# Mutating a nanobody against an Enterococcus glycosyltransferase

The target is an Enterococcus glycosyltransferase, possibly a single domain of it: MNILKSNTVTILLSTYNGEKYLVEQIESLIAQKDVEVNILVRDDGSTDATKKILSKYEKFGLIKWYTGKKLGPA

The starting nanobody, numbered sequentially along its chain: EVQLVESGGGLVQAGGSLRLSCAASGRTSYITVMGWFRQAPGKERTFVARIEMRGGRTYYADSVKGRFTISRDNAKNTVYLQMNSLKPEDTAIYYCAALAFESGDTVDDYWGQGTQVTVSS

In silico complex, binder last:
Amino acid sequence: MNILKSNTVTILLSTYNGEKYLVEQIESLIAQKDVEVNILVRDDGSTDATKKILSKYEKFGLIKWYTGKKLGPA
Amino acid sequence: EVQLVESGGGLVQAGGSLRLSCAASGRTSYITVMGWFRQAPGKERTFVARIEMRGGRTYYADSVKGRFTISRDNAKNTVYLQMNSLKPEDTAIYYCAALAFESGDTVDDYWGQGTQVTVSS
Repeated sequence: MNILKSNTVTILLSTYNGEKYLVEQIESLIAQKDVEVNILVRDDGSTDATKKILSKYEKFGLIKWYTGKKLGPA
Repeated sequence: EVQLVESGGGLVQAGGSLRLSCAASGRTSYITVMGWFRQAPGKERTFVARIEMRGGRTYYADSVKGRFTISRDNAKNTVYLQMNSLKPEDTAIYYCAALAFESGDTVDDYWGQGTQVTVSS
């Protein structure tokens, strides 16, 4: 009988040209020990290494991601 | 700079068991996750199982859940894949893989050479 109840949290992230910070952000979320974390990332049309980083995490099933519209205040 | 070496593949009859090993060396303290992928003849490489280095949380492809178990031995930097109730459709080259970060802004994937598993009917 499995009596453990896991807390599952879905984290929604938006990123744009986030290559300098994205790895640290994802790694901190994955490191949570008491919570099962599902990560969904919207890339807002990055032109740096952001999508390459996301693809590596996706290959290992650690995140899901997609490219959306670029939504800037301007 | 992570090197991965698989072992334990071979020929086994359907219903049998095998245990694969993957020894990691190099900068192993940076590894976030290790896992197994497989590639059947003429097919794309697909996910089998993974284990997170912090906390030991495991995940499995639906096709192997309940039959395969991934585990680790931190003292030896080794992960294992115990494969029970093997079926001919499990026949594939099995690859150990790791995802590691070296700094806050880089992440790289590393792959072993693969070990053949053949399940005869």

All structures and binding outcomes here are computed predictions, and none has been measured.

1. When you put p.Arg50Tyr/p.Ala97Phe/p.Leu99Phe into the binder, predicted affinity falls sharply. In the starting design, CDR2's Arg50 hydrogen-bonds to the backbone of target Phe60 and Gly61, while CDR3's Ala97 and Leu99 lie against that same Phe60. The variant cannot be placed reliably on the target. The new rings may crowd this patch, but none can be blamed individually.

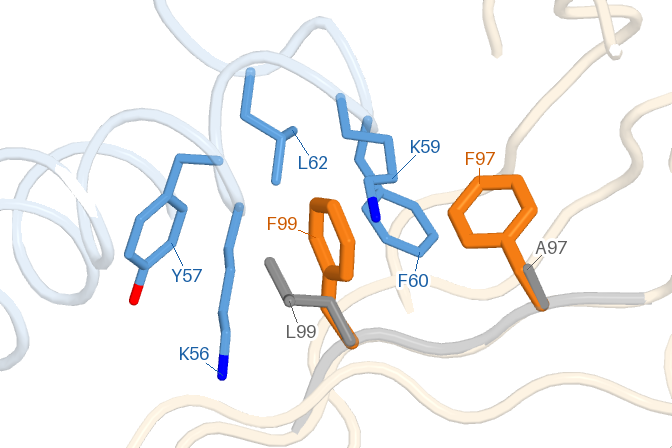
Mutations p.Leu99Phe/p.Ala97Phe laid onto the starting pose near target Tyr57, Phe60 and Leu62, with old side chains gray, new ones orange and target residues blue. Only one of the repeated predictions is pictured each time, with dashes for its possible hydrogen bonds; the discussion ignores those that don't recur across predictions.

2. Variant p.Leu99Phe/p.Phe101Thr behaves as a compromised binder in the model. In CDR3, Phe99 keeps leucine's contacts with target Tyr57 and Phe60 and adds Lys56 and Leu62, while Thr101 still meets target Val23 and Glu27. However, CDR1's Thr32 stops resting against Glu27. Touching more residues need not mean fitting better.

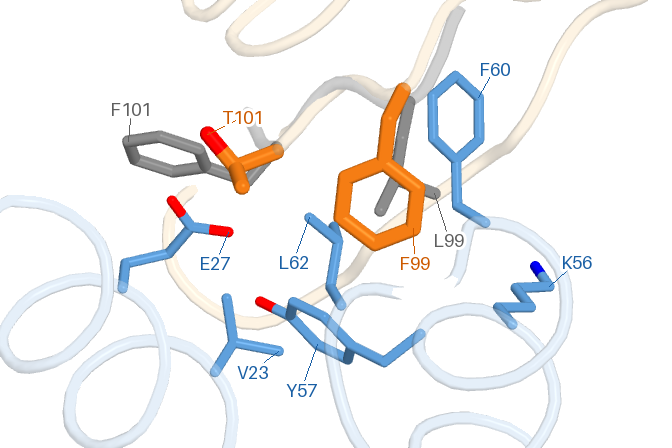
Mutations p.Leu99Phe/p.Phe101Thr near target Val23, Glu27, Tyr57 and Phe60.

3. The binder is altered by p.Tyr59Met/p.Leu99Ile/p.Asp108Thr, and its predicted grip loosens. Met59 in CDR2 reaches target Gly61, and Ile99 keeps leucine's partners, but CDR3's Thr108 cannot form aspartate's salt bridge to target Lys56. Binder Val33 and Asp109 also leave target Phe60, while framework Phe47 gains it. Several things move at once, so the cause stays open.

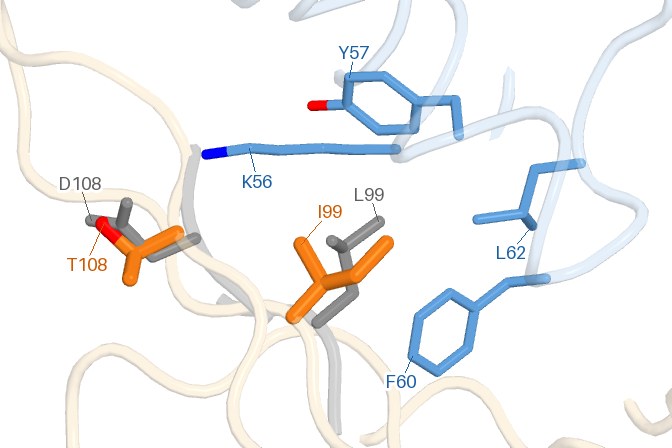
Mutations p.Leu99Ile/p.Asp108Thr near target Lys56, Tyr57 and Phe60.

4. Swapping in p.Phe101Leu/p.Gly104Arg/p.Asp105Thr leaves a stronger predicted binder, which becomes the working design. Within CDR3, Leu101 keeps target Glu27 but gives up Val23, and Thr105 lies against target Lys20 as aspartate did. Gly104 only grazed target Glu24, whereas Arg104 forms a salt bridge with it. Pairing opposite charges on this helix plausibly helps, although the mutations share the credit.

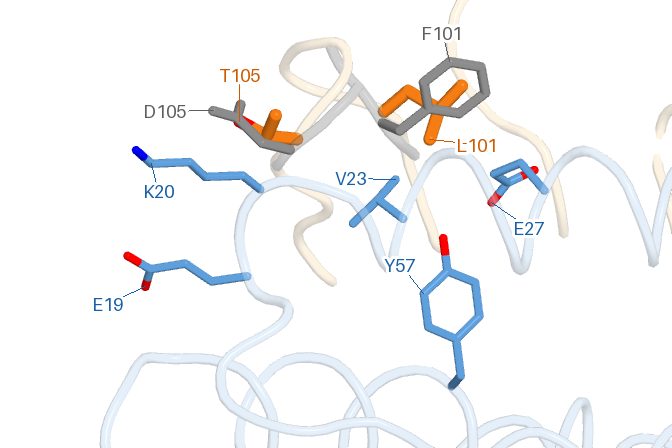
Mutations p.Asp105Thr/p.Phe101Leu near target Lys20, Val23 and Glu27.

5. Should the binder carry p.Arg54Tyr/p.Arg57Lys, its predicted affinity holds steady. In CDR2, Arg54 was only brushing target Ala31 and Lys33, and Tyr54 finds no lasting partner. Lys57 keeps arginine's hydrogen bond to the backbone of target Val35 and adds bonds to the Ile30 and Gln32 backbone. These bring no evident benefit, and the working design stays.

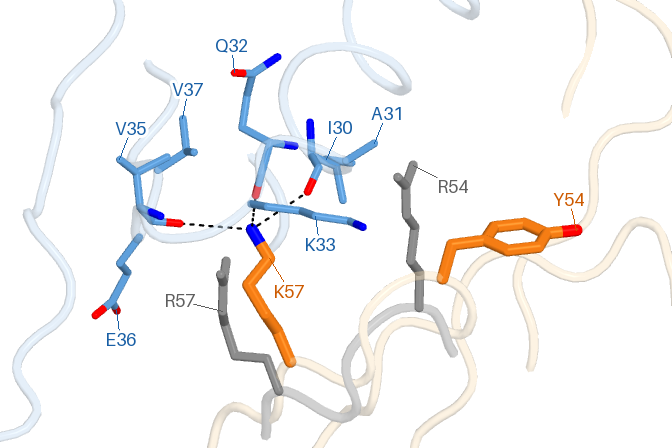
Mutations p.Arg57Lys/p.Arg54Tyr near target Ile30, Ala31, Gln32, Lys33 and Val35.

6. When you put p.Arg57Ala into the binder, computed affinity holds, and the mutation is not kept. Alanine loses the hydrogen bond to target Val35 and only skims Lys33, while framework Trp111 leaves target Lys59. Position 57 seems to contribute little, perhaps because water can satisfy that backbone equally well.

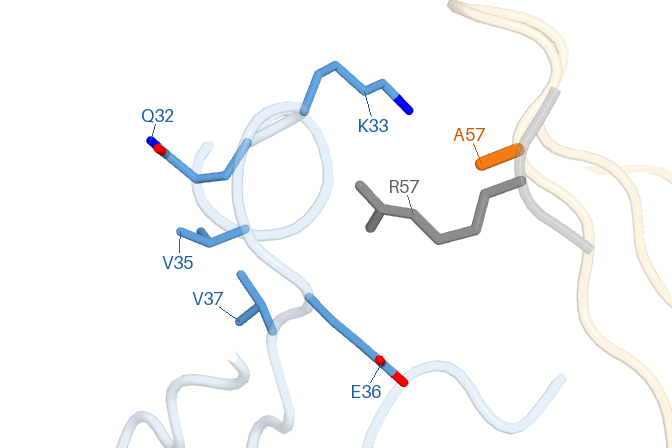
Mutation p.Arg57Ala near target Lys33, Val35 and Glu36.

7. Variant p.Ala97Arg is predicted to be a poorer binder. Arginine keeps alanine's contact with target Phe60 and extends to target Lys59. Despite new contacts for binder Arg50 and Glu52, Asp109 loses its salt bridge to Lys59 and its contact with Phe60, and Trp111 also leaves Lys59. A long, positive side chain beside a lysine probably displaces better-suited partners.

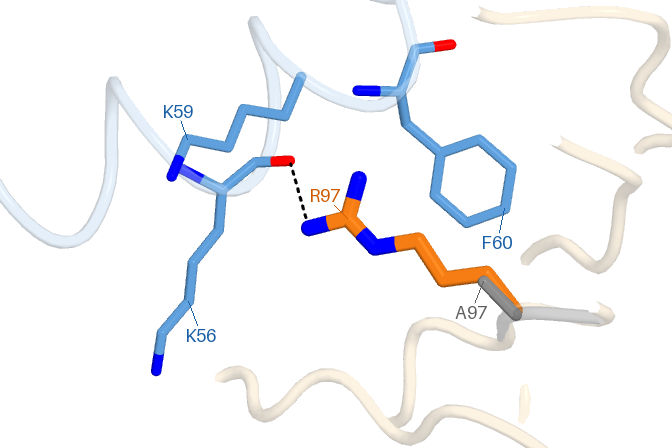
Mutation p.Ala97Arg near target Lys56, Lys59 and Phe60.

8. The binder is altered by p.Arg50Tyr/p.Leu101Met/p.Asp108Trp, and its modelled grip loosens drastically. The replaced residues bonded to the backbone of target Phe60 and Gly61, touched Glu27 and paired with Lys56, respectively. No dependable binding arrangement emerges for the variant. It shares p.Arg50Tyr with variant 1, which casts suspicion on losing that arginine without isolating its effect.

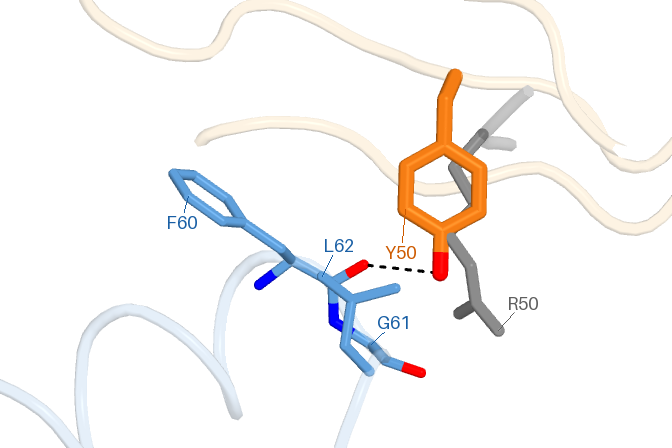
Mutation p.Arg50Tyr near target Phe60, Gly61 and Leu62.

9. Swapping in p.Arg104Lys/p.Val107Pro leaves a weaker predicted binder. Lys104 loses the salt bridge to target Glu24 and merely brushes Val23. In CDR3, Pro107 keeps valine's contacts with target Lys56 and Tyr57 but trades Val23 for Ile53, while binder Leu101 picks up Val23. Either the lost charge pair or proline's constrained backbone could be responsible.

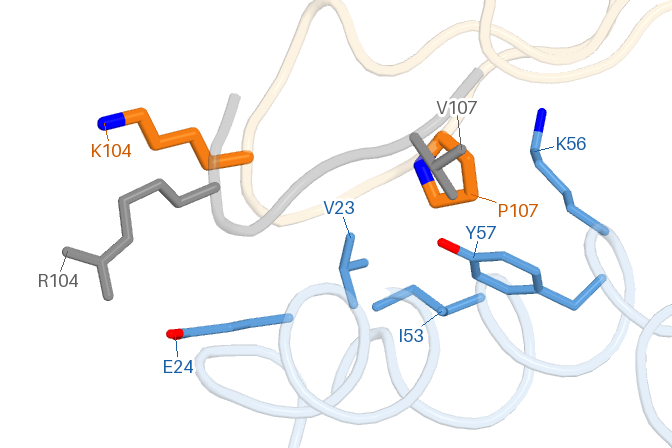
Mutations p.Val107Pro/p.Arg104Lys near target Val23, Glu24, Ile53, Lys56 and Tyr57.

10. Should the binder carry p.Thr105Asp/p.Asp108Glu, its expected affinity is about the same, so the working design stands. Asp105 lies against target Lys20 as threonine did, and Glu108 preserves the salt bridge to target Lys56. Restoring Asp105 at no apparent cost suggests that variant 4 owed more to its other mutations.

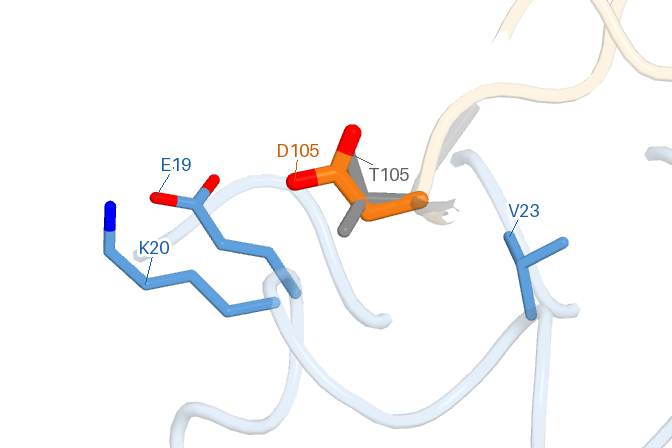
Mutation p.Thr105Asp near target Glu19, Lys20 and Val23.

11. When you put p.Glu52Leu into the binder, predicted affinity rises, and this becomes the working design. Both old and new CDR2 side chains only lightly touch target Ile30 and Leu62. Elsewhere, binder Thr32 hydrogen-bonds to target Glu27, Phe47 meets Phe60, and Tyr59 meets Gly61. Removing a charge from beside hydrophobic residues may let the surrounding interface settle.

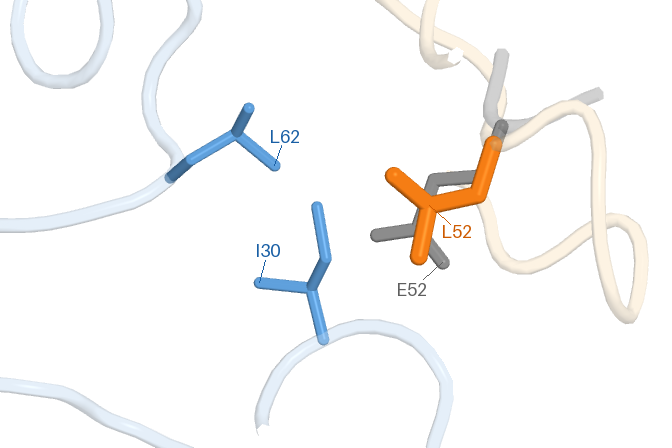
Mutation p.Glu52Leu near target Ile30 and Leu62.

12. Variant p.Asp108Ser behaves in the model as an equivalent binder and is not carried forward. Serine gives up the salt bridge and hardly reaches target Lys56. That pairing therefore looks dispensable, which makes its loss a less convincing explanation for variants 3 and 8.

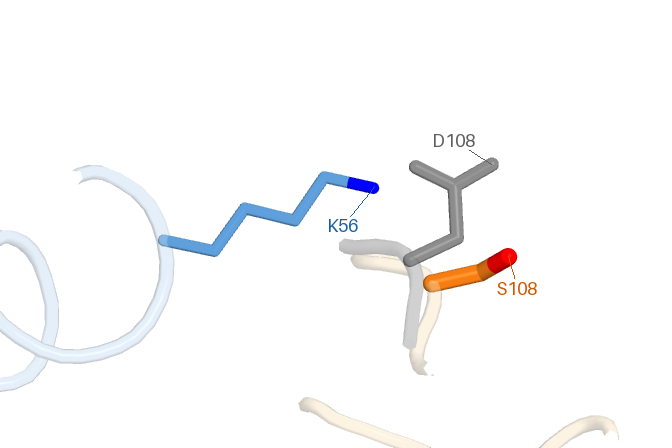
Mutation p.Asp108Ser near target Lys56.

13. The binder is altered by p.Val33Ala/p.Gly55Thr, and its predicted grip tightens, giving a new working design. In CDR1, Ala33 largely withdraws from valine's partners, target Phe60 and Leu62. In CDR2, Thr55 reaches target Ala31, where glycine had no lasting contact. Binder Leu52 now rests on target Leu62, Arg54 on Ala31 and Val107 on Lys56. Alanine may make room while threonine adds surface, but their effects cannot be separated.

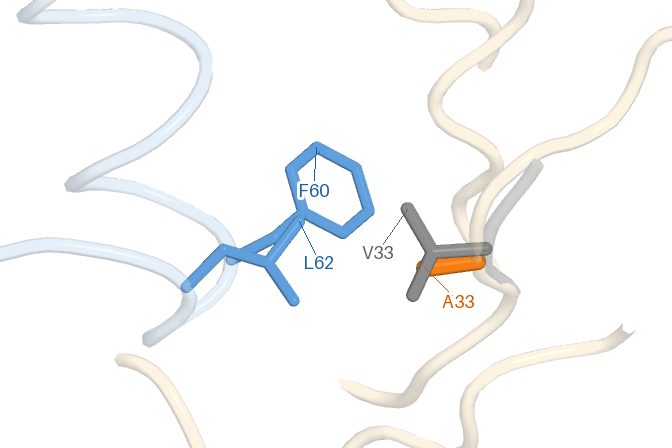
Mutation p.Val33Ala near target Phe60 and Leu62.

14. Swapping in p.Arg54Leu leaves an equally good predicted binder, and the working design is unchanged. Leucine keeps arginine's contact with target Ala31 and adds Lys33. Together with variant 5, this suggests that position 54 needs no positive charge.

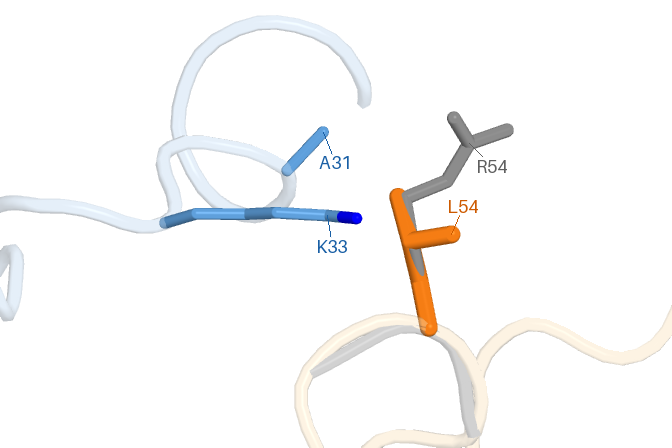
Mutation p.Arg54Leu near target Ala31 and Lys33.

15. Should the binder carry p.Tyr59Arg, its computed affinity stays level, so tyrosine is retained. Tyrosine lay against target Gly61, whereas arginine hydrogen-bonds to its backbone, and binder Phe47 loses target Phe60. The gain and losses may simply cancel.

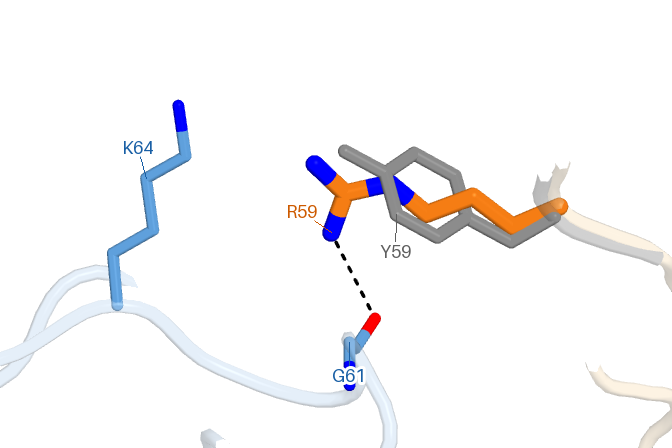
Mutation p.Tyr59Arg near target Gly61 and Lys64.

16. When you put p.Leu52Phe/p.Thr105Ser into the binder, predicted affinity falls. Leu52 spanned target Ile30 and Leu62, but Phe52 contacts Ile30 and Ala31 instead. Ser105 still meets target Lys20. The ring's poorer fit is the likelier cause, since position 105 has already tolerated a change, though neither mutation is tested alone.

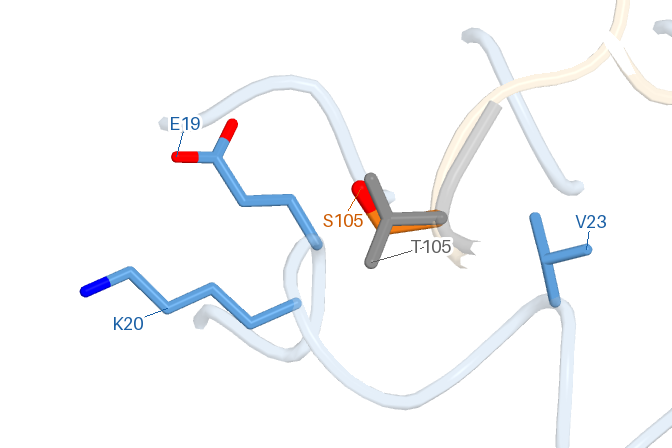
Mutation p.Thr105Ser near target Glu19, Lys20 and Val23.

17. Variant p.Arg104Lys is modelled as roughly equal to the working design and is not adopted. Lysine loses the salt bridge and only grazes target Val23 and Glu24. The bridge thus seems unnecessary in this background, which weakens it as the explanation for variant 4 and points toward Pro107 in variant 9.

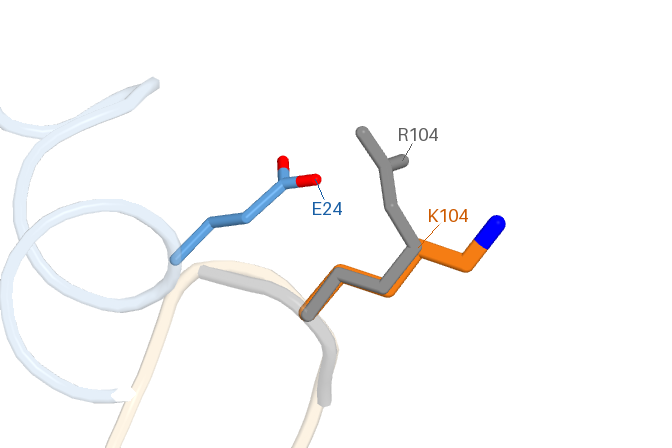
Mutation p.Arg104Lys near target Glu24.

The best design overall is variant 13, carrying p.Val33Ala/p.Glu52Leu/p.Gly55Thr/p.Phe101Leu/p.Gly104Arg/p.Asp105Thr. It is predicted to bind far better than the start, with a confidently modelled interface.

Its sequence is: EVQLVESGGGLVQAGGSLRLSCAASGRTSYITAMGWFRQAPGKERTFVARILMRTGRTYYADSVKGRFTISRDNAKNTVYLQMNSLKPEDTAIYYCAALALESRTTVDDYWGQGTQVTVSS

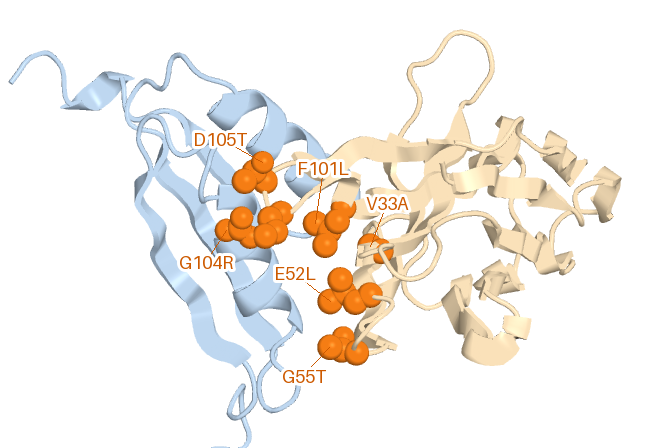
The final complex, with the target pale blue, the binder pale orange and side chains that differ from the start as orange spheres.

The predictions favor a close, largely hydrophobic fit around target Tyr57, Phe60 and Leu62. Binder Phe37, Phe47, Ala97 and Leu99 surround Phe60, and Val107 lies against Val23, Lys56 and Tyr57. Arg50 bonds to the backbone of Phe60 and Gly61, while Asp109 pairs with Lys56 and Lys59. Leucine at binder position 52, between target Ile30 and Leu62, is the only improvement isolated to one mutation. Ala33 with Thr55 is favored as a pair, and Leu101, Arg104 and Thr105 as a group facing target Glu27, Glu24 and Lys20.

Binder positions 54, 57, 59, 105 and 108 appear tolerant, and 104 accepts lysine, so extra hydrogen bonds or salt bridges there need not improve predicted binding. The predictions argue against arginine at 97 and glutamate at 52. With less certainty, because these come only in combinations, they also disfavor tyrosine at 50, phenylalanine at 52 or 97, replacing Leu99 with phenylalanine or isoleucine, and proline at 107.